Target, MaoC domain protein dehydratase: MEYKVGYKFTTKRRTITDADIILFAGLTGDWHPAHLDDIYAKNSIFGKRVAHGFLTLSILQGLLAQHKIVEDIIALLGINNVKFKSPVFVGDTIWSECEITDSRESKSRPNNFIVTIHCIGKKQDNSDVLEYEVIELMKY

Starting nanobody binder, numbered sequentially along its chain: QLQLVESGGGLVQAGGSLRLSCTASGSTEIMGWFRQGPGKEREFVAYIIVESGRTYYADSVKGRFTISRDNAKNTLYLQMNSLKSEDTAVYYCAAQAGVFDHDTVWGKGTRVTVSS

The predicted pose of the binder on its target:
């Protein structure tokens, strides 16, 4: 796979469900009432329960992992510059719009590339929900 | 410290309109309105994400109220149309420096009374 700087792509979409929030809370231990308590969340600045920021990031990363550009991934090396911009609610459909911003051959692993991908997570009203950058170790 | 000053409350006839204002003393990423009617708990009215301009409304006010912001004046507005007696409340401005901060700053409130 050739990893050209400036290559732009869009991931598949996924709708966030209440089951996702509950399963993520159970998996991670993040039971904060902003995600799980309608009475609490009704009185929050959002006025209703909101998906965990890390759930949104995790789902967006999962959609990225399904894209052909990362088919040959060896490892996720890092995540940079994560910014949570807008809330994600049950029923919202999310995806990422991404660009390869850096690509270099690994000195220690011939024919492997260290690829940086900058992504903007979107939802159905075209608002930005999350900005993030992943650093991936890829085989050629 | 972030501070919020509301204005624009008053007495208005049912079916009338009123515009509330809230000036913030510092940087905010999300602002909103809440209200507390007589003998009721404080309830959400609307929010706006400052960067994007995206808004969300409680069902009880959707289509009648419009939240907006003048970025140059650092001022939040609530345009209230087709007012009903159940809209009588103290209206509070709320803001957070970050969209997902835990620390919500509240104004002192401005009273709106809707008479029949």
């Amino acid at each position: 796979m050739e990893y050209k700087v400036g290559y732009k792509f869009t991931t598949k979409r996924r709708t966030i469900t209440d089951a996702d929030i509950i399963l993520f809370a159970g998996l991670t231990g993040d039971w904060h009432p902003a995600h799980l308590d309608d009475i609490y969340a009704k009185n929050s600045i959002f006025g209703k329960r909101v998906a965990h920021g890390f759930l949104t990031l995790s789902i967006l990363q999962g959609l990225l992992a399904q894209h052909k550009i990362v088919e040959d991934i060896i490892a996720l090396l890092g995540i940079n510059n994560v910014k949570f911009k807008s809330p994600v609610f049950v029923g919202d459909t999310i995806w990422s719009e991404c660009e390869i911003t850096d690509s270099r051959e690994s000195k220690s692993r011939p024919n492997n590339f260290i690829v940086t991908i900058h992504c903007i997570g979107k939802k159905q009203d075209n608002s930005d929900v999350l900005e993030y950058e992943v650093i991936e170790l890829m085989k050629y | 410290q972030l501070q919020l000053v509301e204005s624009g409350g008053g007495l208005v006839q049912a079916g009338g309109s009123l515009r509330l204002s809230c000036t913030a003393s510092g940087s905010t990423e999300i602002m909103g309105w809440f209200r507390q009617g007589p003998g009721k708990e404080r309830e959400f009215v609307a929010y706006i994400i400052v960067e994007s301009g995206r808004t969300y409304y409680a069902d009880s006010v959707k289509g009648r109220f419009t939240i907006s912001r003048d970025n140059a004046k650092n001022t939040l507005y609530l345009q209230m149309n087709s007012l009903k007696s159940e809209d009588t409340a103290v209206y509070y401005c709320a803001a957070q420096a970050g969209v997902f901060d835990h620390d919500t700053v509240w104004g002192k409130g401005t009273r709106v009374t809707v008479s029949s």

The structures and outcomes here all come from computational predictions of the binding interface, not from measurements.

Q: The first variant carries I49F, where the binder's isoleucine only grazes target K85, S86 and P87. Keep or toss, binding-wise?

A: Toss; predicted binding is far worse, and the variant cannot be placed on the target with confidence. There may be too little room here for a rigid aromatic ring. The starting design remains the template, the best design so far and the one each new variant is built on.

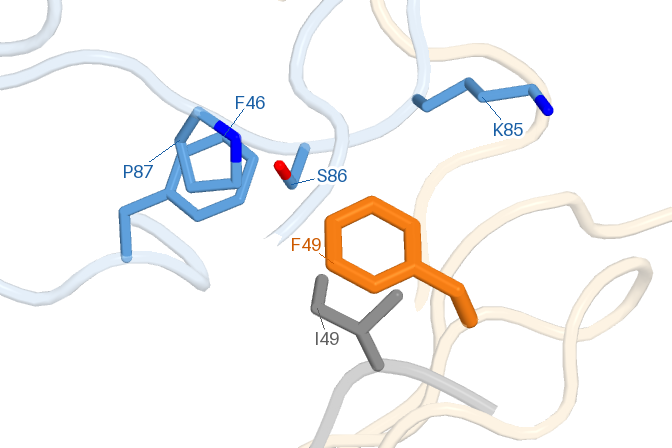
I49F beside target K85, S86 and P87, with the old side chain in gray, the new one in orange and target residues in blue. Only one of the repeated predictions is pictured each time, with dashes for its possible hydrogen bonds; some don't hold up in repeat predictions, and the text doesn't count them.

Q: Binder V99 rests against target F46. Can I order V99I without worrying about losing binding?

A: Yes, binding is predicted to improve. I99 still meets target F46 and also reaches K85, although its binder neighbor F100 lets go of target S86 and P87. The extra carbon probably helps by packing along the nonpolar stretch of the lysine side chain. V99I joins the template.

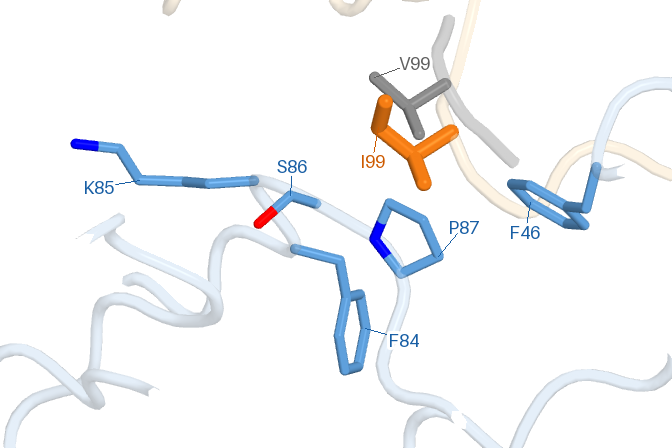
V99I with target F46 and the loop from F84 to P87.

Q: Binder I99 now lies against target F46 and K85. How would you describe the impact of I99A on binding?

A: Strongly negative, according to the prediction, which finds no reliable binding arrangement. Alanine offers only a methyl group, likely too short to reach the surfaces that isoleucine covers.

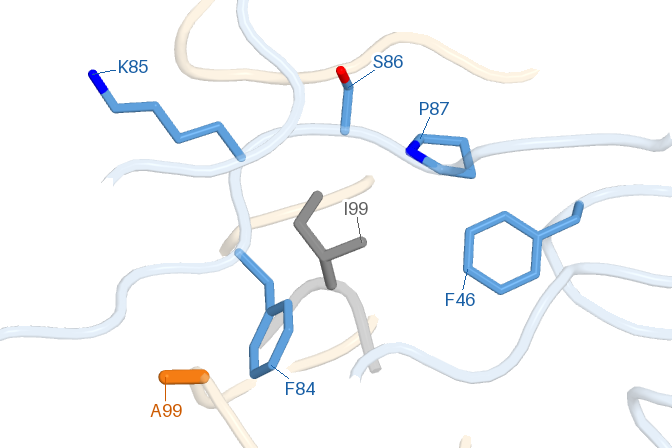
I99A laid onto the template's pose, near target F46, F84 and K85.

Q: Binder G32 just brushes target I45, and binder R54 leans on target S127. G32W with R54K: keep or toss?

A: Toss; computed binding worsens sharply, and the model has no convincing fit for the complex. R54K preserves the positive charge, whereas G32W puts the largest side chain where there was none. Crowding near target I45 is a plausible cause, but this variant cannot separate the two mutations.

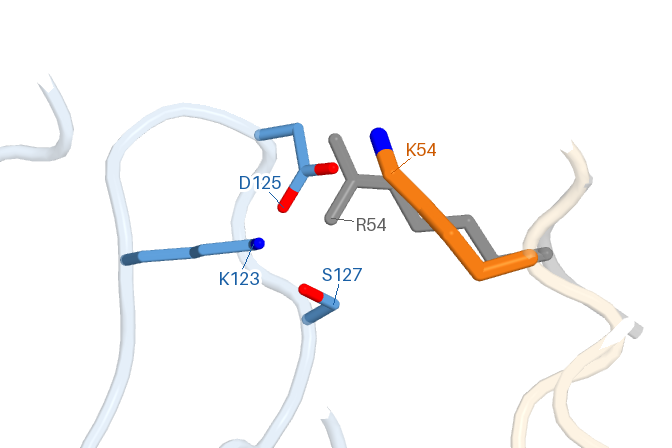
R54K laid onto the template's pose, with target K123, D125 and S127.

Q: Binder E51 makes only glancing contact with target K85, while binder I99 touches target F46 and K85. Can I order E51T with I99F and not lose binding?

A: No, binding is expected to drop. T51 has no consistent partner. F99 spreads across target F46 and the loop from F84 to P87, but binder F44 and F100 both lose target F46, and binder Y47 loses target F89. The ring may win its contacts at its neighbors' expense, though removing a negative charge near the lysine could also matter.

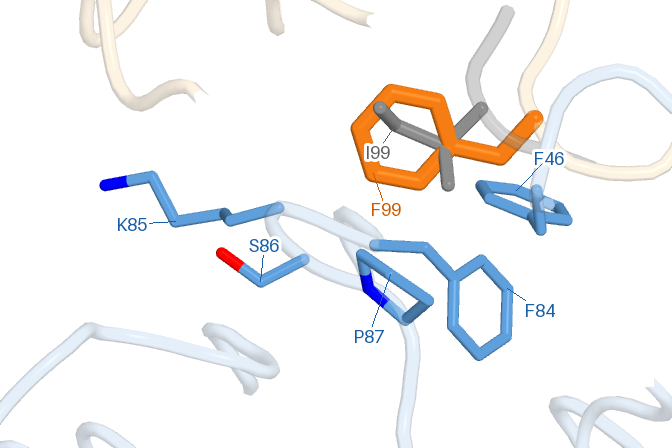
I99F beside target F46, F84, K85, S86 and P87.

Q: Binder E29 skims target K83, and binder I99 sits on target F46 and K85. How would you describe the impact of E29D together with I99V?

A: Negative for predicted binding. D29 makes no lasting contact. V99 touches target F46, K85, S86 and P87, while binder Y47, Y56 and F100 part from target F89, K48 and F46, respectively. The result fits the earlier preference for isoleucine over valine, although E29D may contribute.

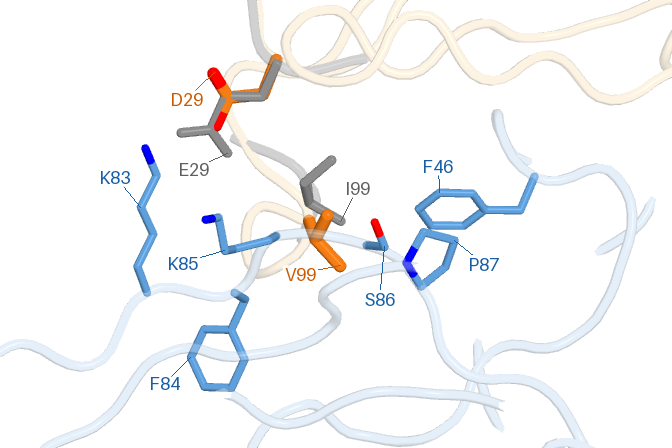
I99V and E29D with target F46 and the stretch from K83 to P87.

Q: Binder F100 nestles among target F46, V50 and F84. F100L: keep or toss, binding-wise?

A: Keep; modelled binding improves. L100 holds on to target F46 and F84 but not V50. Binder Y47, Y56 and I99 also lose target F89, K48 and F46, respectively, so the contacts alone do not explain the gain. Perhaps the smaller, more flexible leucine fits more comfortably against the target's rings. The template now carries V99I and F100L.

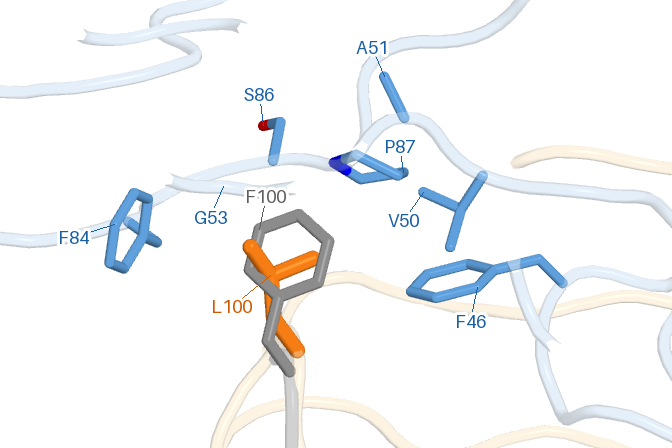
F100L among target F46, V50 and F84.

Q: Binder L100 contacts target F46 and F84. Can I order L100W without worrying about losing binding?

A: No, predicted binding falls steeply. W100 adds target V50, G53 and P87, and binder Y47 and I99 regain target F89 and F46, respectively. However, I99 leaves target S86, and binder R54 loses a salt bridge to target D125. The bulky indole probably shifts the binder into a poorer fit, even as it touches more of the target.

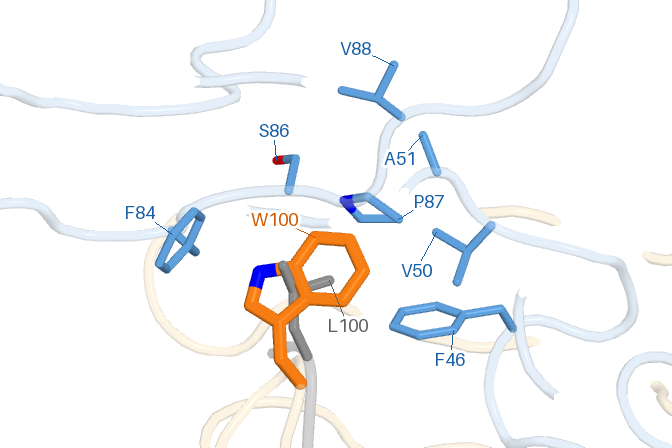
L100W with target F46, V50, F84 and P87.

Q: In the current template, binder I99 runs along target F84, K85 and S86. What is the impact of I99M on binding?

A: Negligible, the prediction suggests. M99 meets the same target residues. Methionine is nonpolar and close to isoleucine in volume, which likely lets it do the same job. The template keeps I99.

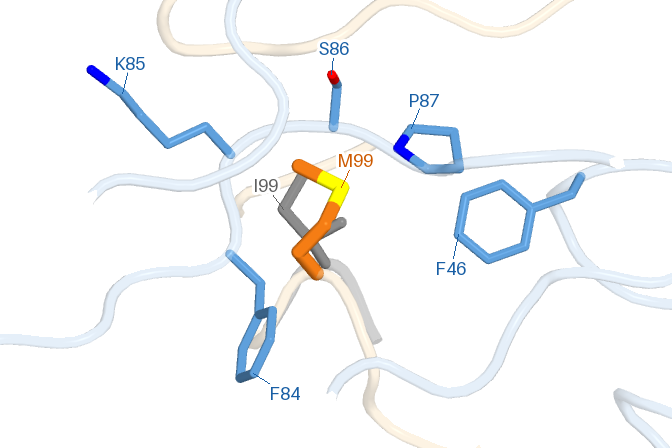
I99M alongside target F84, K85 and S86.

Q: Binder I30 presses on target I45 and F46, and binder Y47 also touches that F46. I30F with Y47V: keep or toss?

A: Toss; predicted binding worsens. Both new side chains contact target F46, but F30 misses I45. Binder I49 gains target S86, and binder Y56 gains target P87 and F89. Meanwhile, binder F34 and L100 lose target S44 and F46, respectively, and the salt bridge from binder E51 to target K85 breaks. Enlarging one side chain while shrinking another may tilt the binder, and neither can be blamed alone.

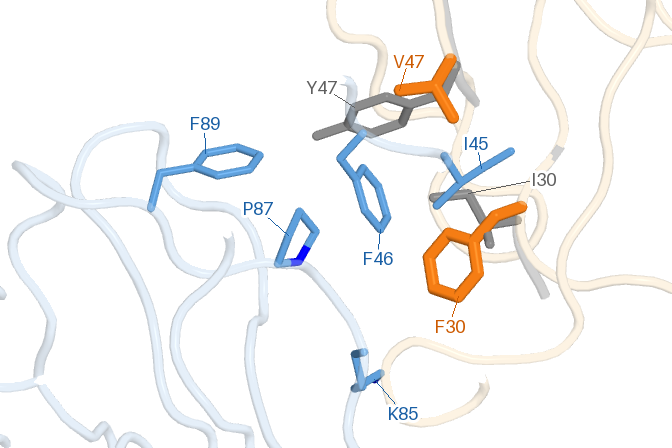
Y47V and I30F with target I45, F46, P87 and F89.

Q: Binder Q96 lies against target I45. Can I order Q96V without putting binding at risk?

A: No, a large drop in binding is predicted. V96 still touches target I45, and binder I49, L100 and H102 pick up target S86, G53 and A34, respectively. But binder F34 separates from target N43, and binder F44 from target F46 and G47. Valine looks like a natural partner for isoleucine, yet it seems to unseat these framework phenylalanines.

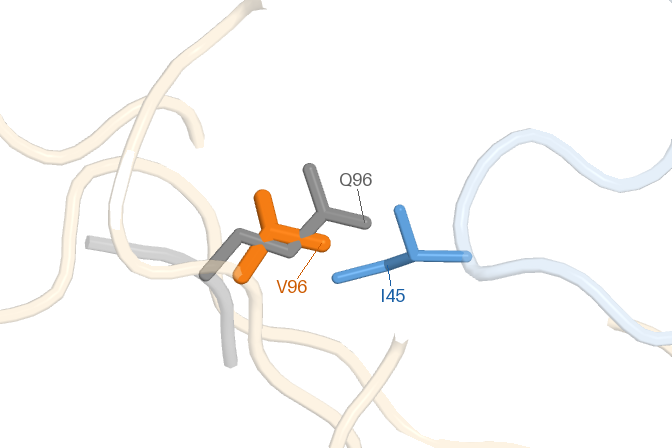
Q96V next to target I45.

Q: Binder H102 rests on target H32. How would you describe the impact of H102Y on binding?

A: Negligible in the model. Y102 keeps target H32, adds A34 and forms a hydrogen bond to H35. The new bond may do little more than replace one to water, which would explain the lack of a gain. H102 stays in the template.

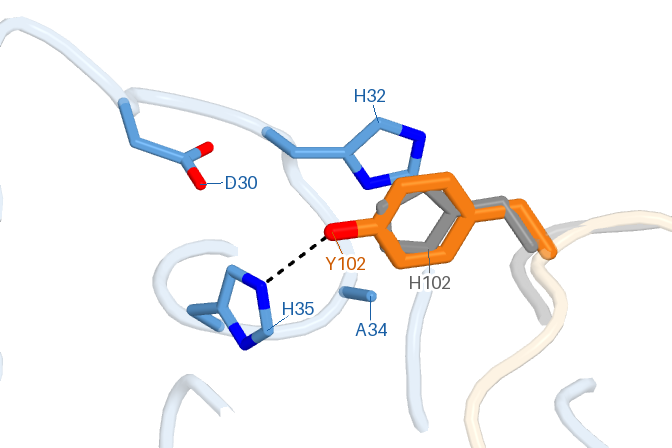
H102Y near target H32, A34 and H35.

Q: Binder R54 forms a salt bridge with target D125, hydrogen-bonds to its backbone and touches target S127. R54N: keep or toss, binding-wise?

A: Either. Predicted binding is about the same. N54 retains only a faint contact with target S127, while binder Y47 regains target F89. Charged groups pay a price for shedding water, so the arginine's bonds may bring little net benefit. The template is unchanged.

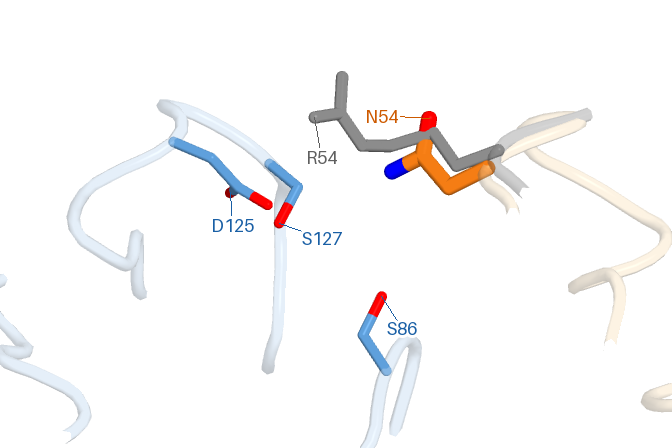
R54N with target S86, D125 and S127.

Q: Binder Q96 has target I45 as its packing partner. Can I order Q96M without worrying about losing binding?

A: No, binding is expected to be much weaker. M96 touches target I45 and F46. New hydrogen bonds link binder D103 and the backbone of binder H102 to target Y40, and binder T104 to the backbone of target I45. Yet binder F34 and F44 lose the same contacts as with Q96V. The repeat suggests that a nonpolar residue at 96 changes how the binder sits, at a cost the new bonds cannot repay.

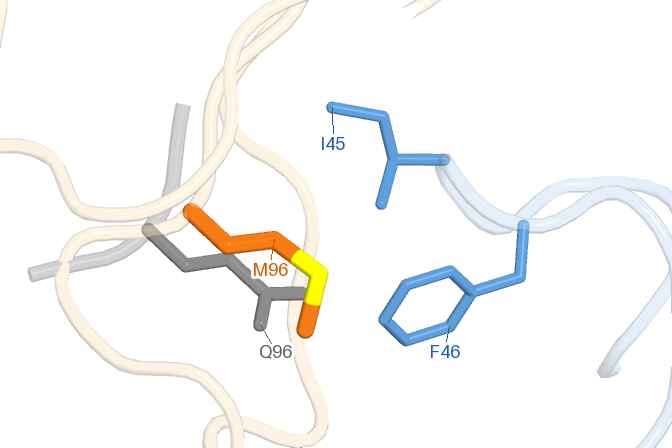
Q96M beside target I45 and F46.

Q: Binder I30 contacts target I45 and F46, and binder Q96 shares that I45. How would you describe the impact of I30V with Q96N?

A: Positive for predicted binding. V30 and N96 keep the same partners, while binder R54 loses its salt bridge to target D125 and binder L100 loses target F46, so the contacts offer no clear explanation. Each mutation removes a carbon and preserves the side chain's chemistry, which may let the target loop settle in more easily. Their separate effects are unknown, and both enter the template.

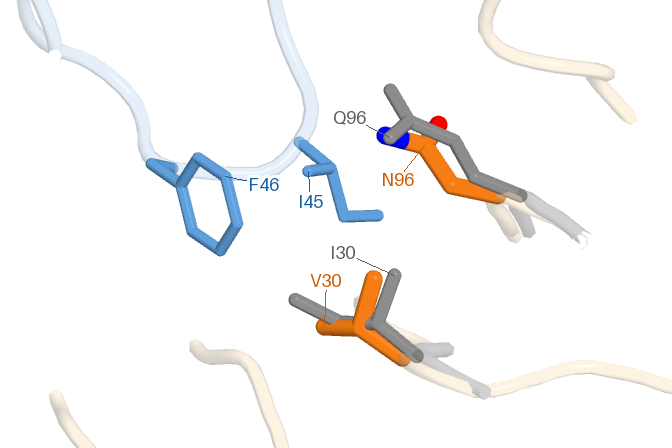
I30V and Q96N with target I45 and F46.

Q: Binder I99 still lines target F84, K85 and S86. I99H: keep or toss?

A: Toss; computed binding is far worse, with no trustworthy placement of the binder. A flat, polar imidazole is probably a poor substitute where the nonpolar chains of isoleucine and methionine fare best.

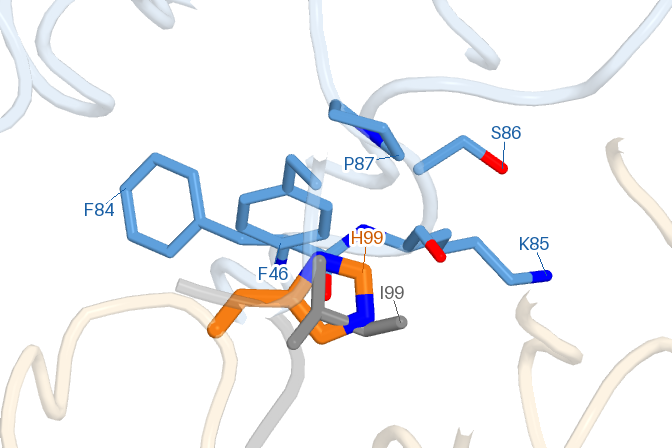
I99H near target F46 and the loop from F84 to P87.

Q: Binder E51 forms a salt bridge with target K85, while binder R54 hydrogen-bonds to the backbone of target D125 and touches S127. Can I order E51R with R54Y and not lose binding?

A: No, binding is predicted to drop. Y54 makes a hydrogen bond to target D125, but R51 finds no stable contact. Placing a positive charge near target K85 is a likely cause, although the tyrosine could share the blame. Neither mutation is carried forward.

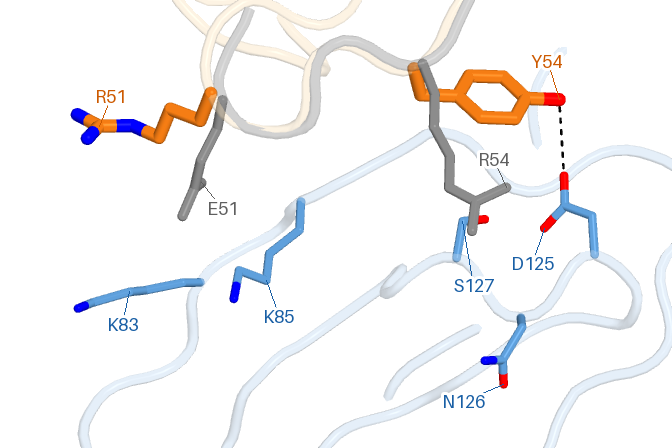
R54Y and E51R with target K85, D125 and S127.

The best design of the series combines I30V, Q96N, V99I and F100L. Its predicted binding is far better than the starting design's, and its interface is modelled with confidence.

Final nanobody: QLQLVESGGGLVQAGGSLRLSCTASGSTEVMGWFRQGPGKEREFVAYIIVESGRTYYADSVKGRFTISRDNAKNTLYLQMNSLKSEDTAVYYCAANAGILDHDTVWGKGTRVTVSS

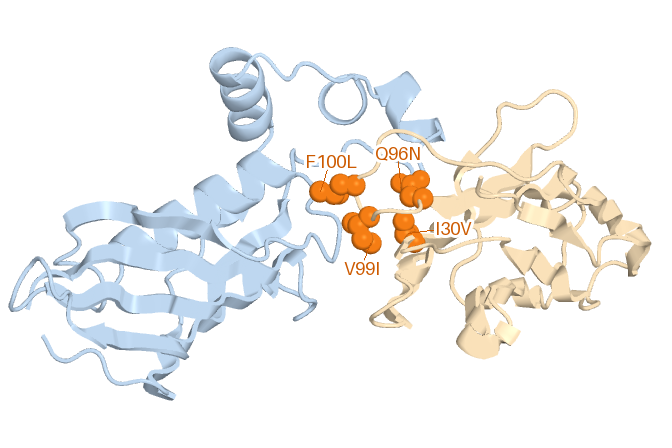
The whole final complex, with the target in pale blue, the binder in pale orange and the side chains changed by I30V, Q96N, V99I and F100L as orange spheres.

The predictions favor a binder that fits closely around two target loops. Along the first, from target N43 to G47, binder V30, F34, F44, Y47, N96 and W106 supply mostly nonpolar and aromatic packing centered on target I45 and F46. A compact valine at 30 paired with asparagine at 96 does best. Position 96 appears to need a polar amide, since valine and methionine both fare much worse than glutamine and cost binder F34 and F44 some of their contacts.

At the second loop, target F84 to S86, the predictions favor medium-sized nonpolar side chains without rings: isoleucine or methionine at binder position 99, and leucine at 100. Avoid shrinking 99 or making it histidine, and avoid tryptophan at 100 and phenylalanine at 49. Aromatic residues at binder positions 30, 32 and 99 are also suspect, though each appears only alongside another mutation.

Around this core, binder E41 and E51 form salt bridges with target K42 and K85, respectively. Keeping the negative charge at 51 looks prudent, although no variant tests it alone. Binder positions 54 and 102 are more forgiving, accepting asparagine and tyrosine, respectively, with little predicted effect. Overall, the predictions reward side chains of suitable size and polarity over ones that simply reach more of the target.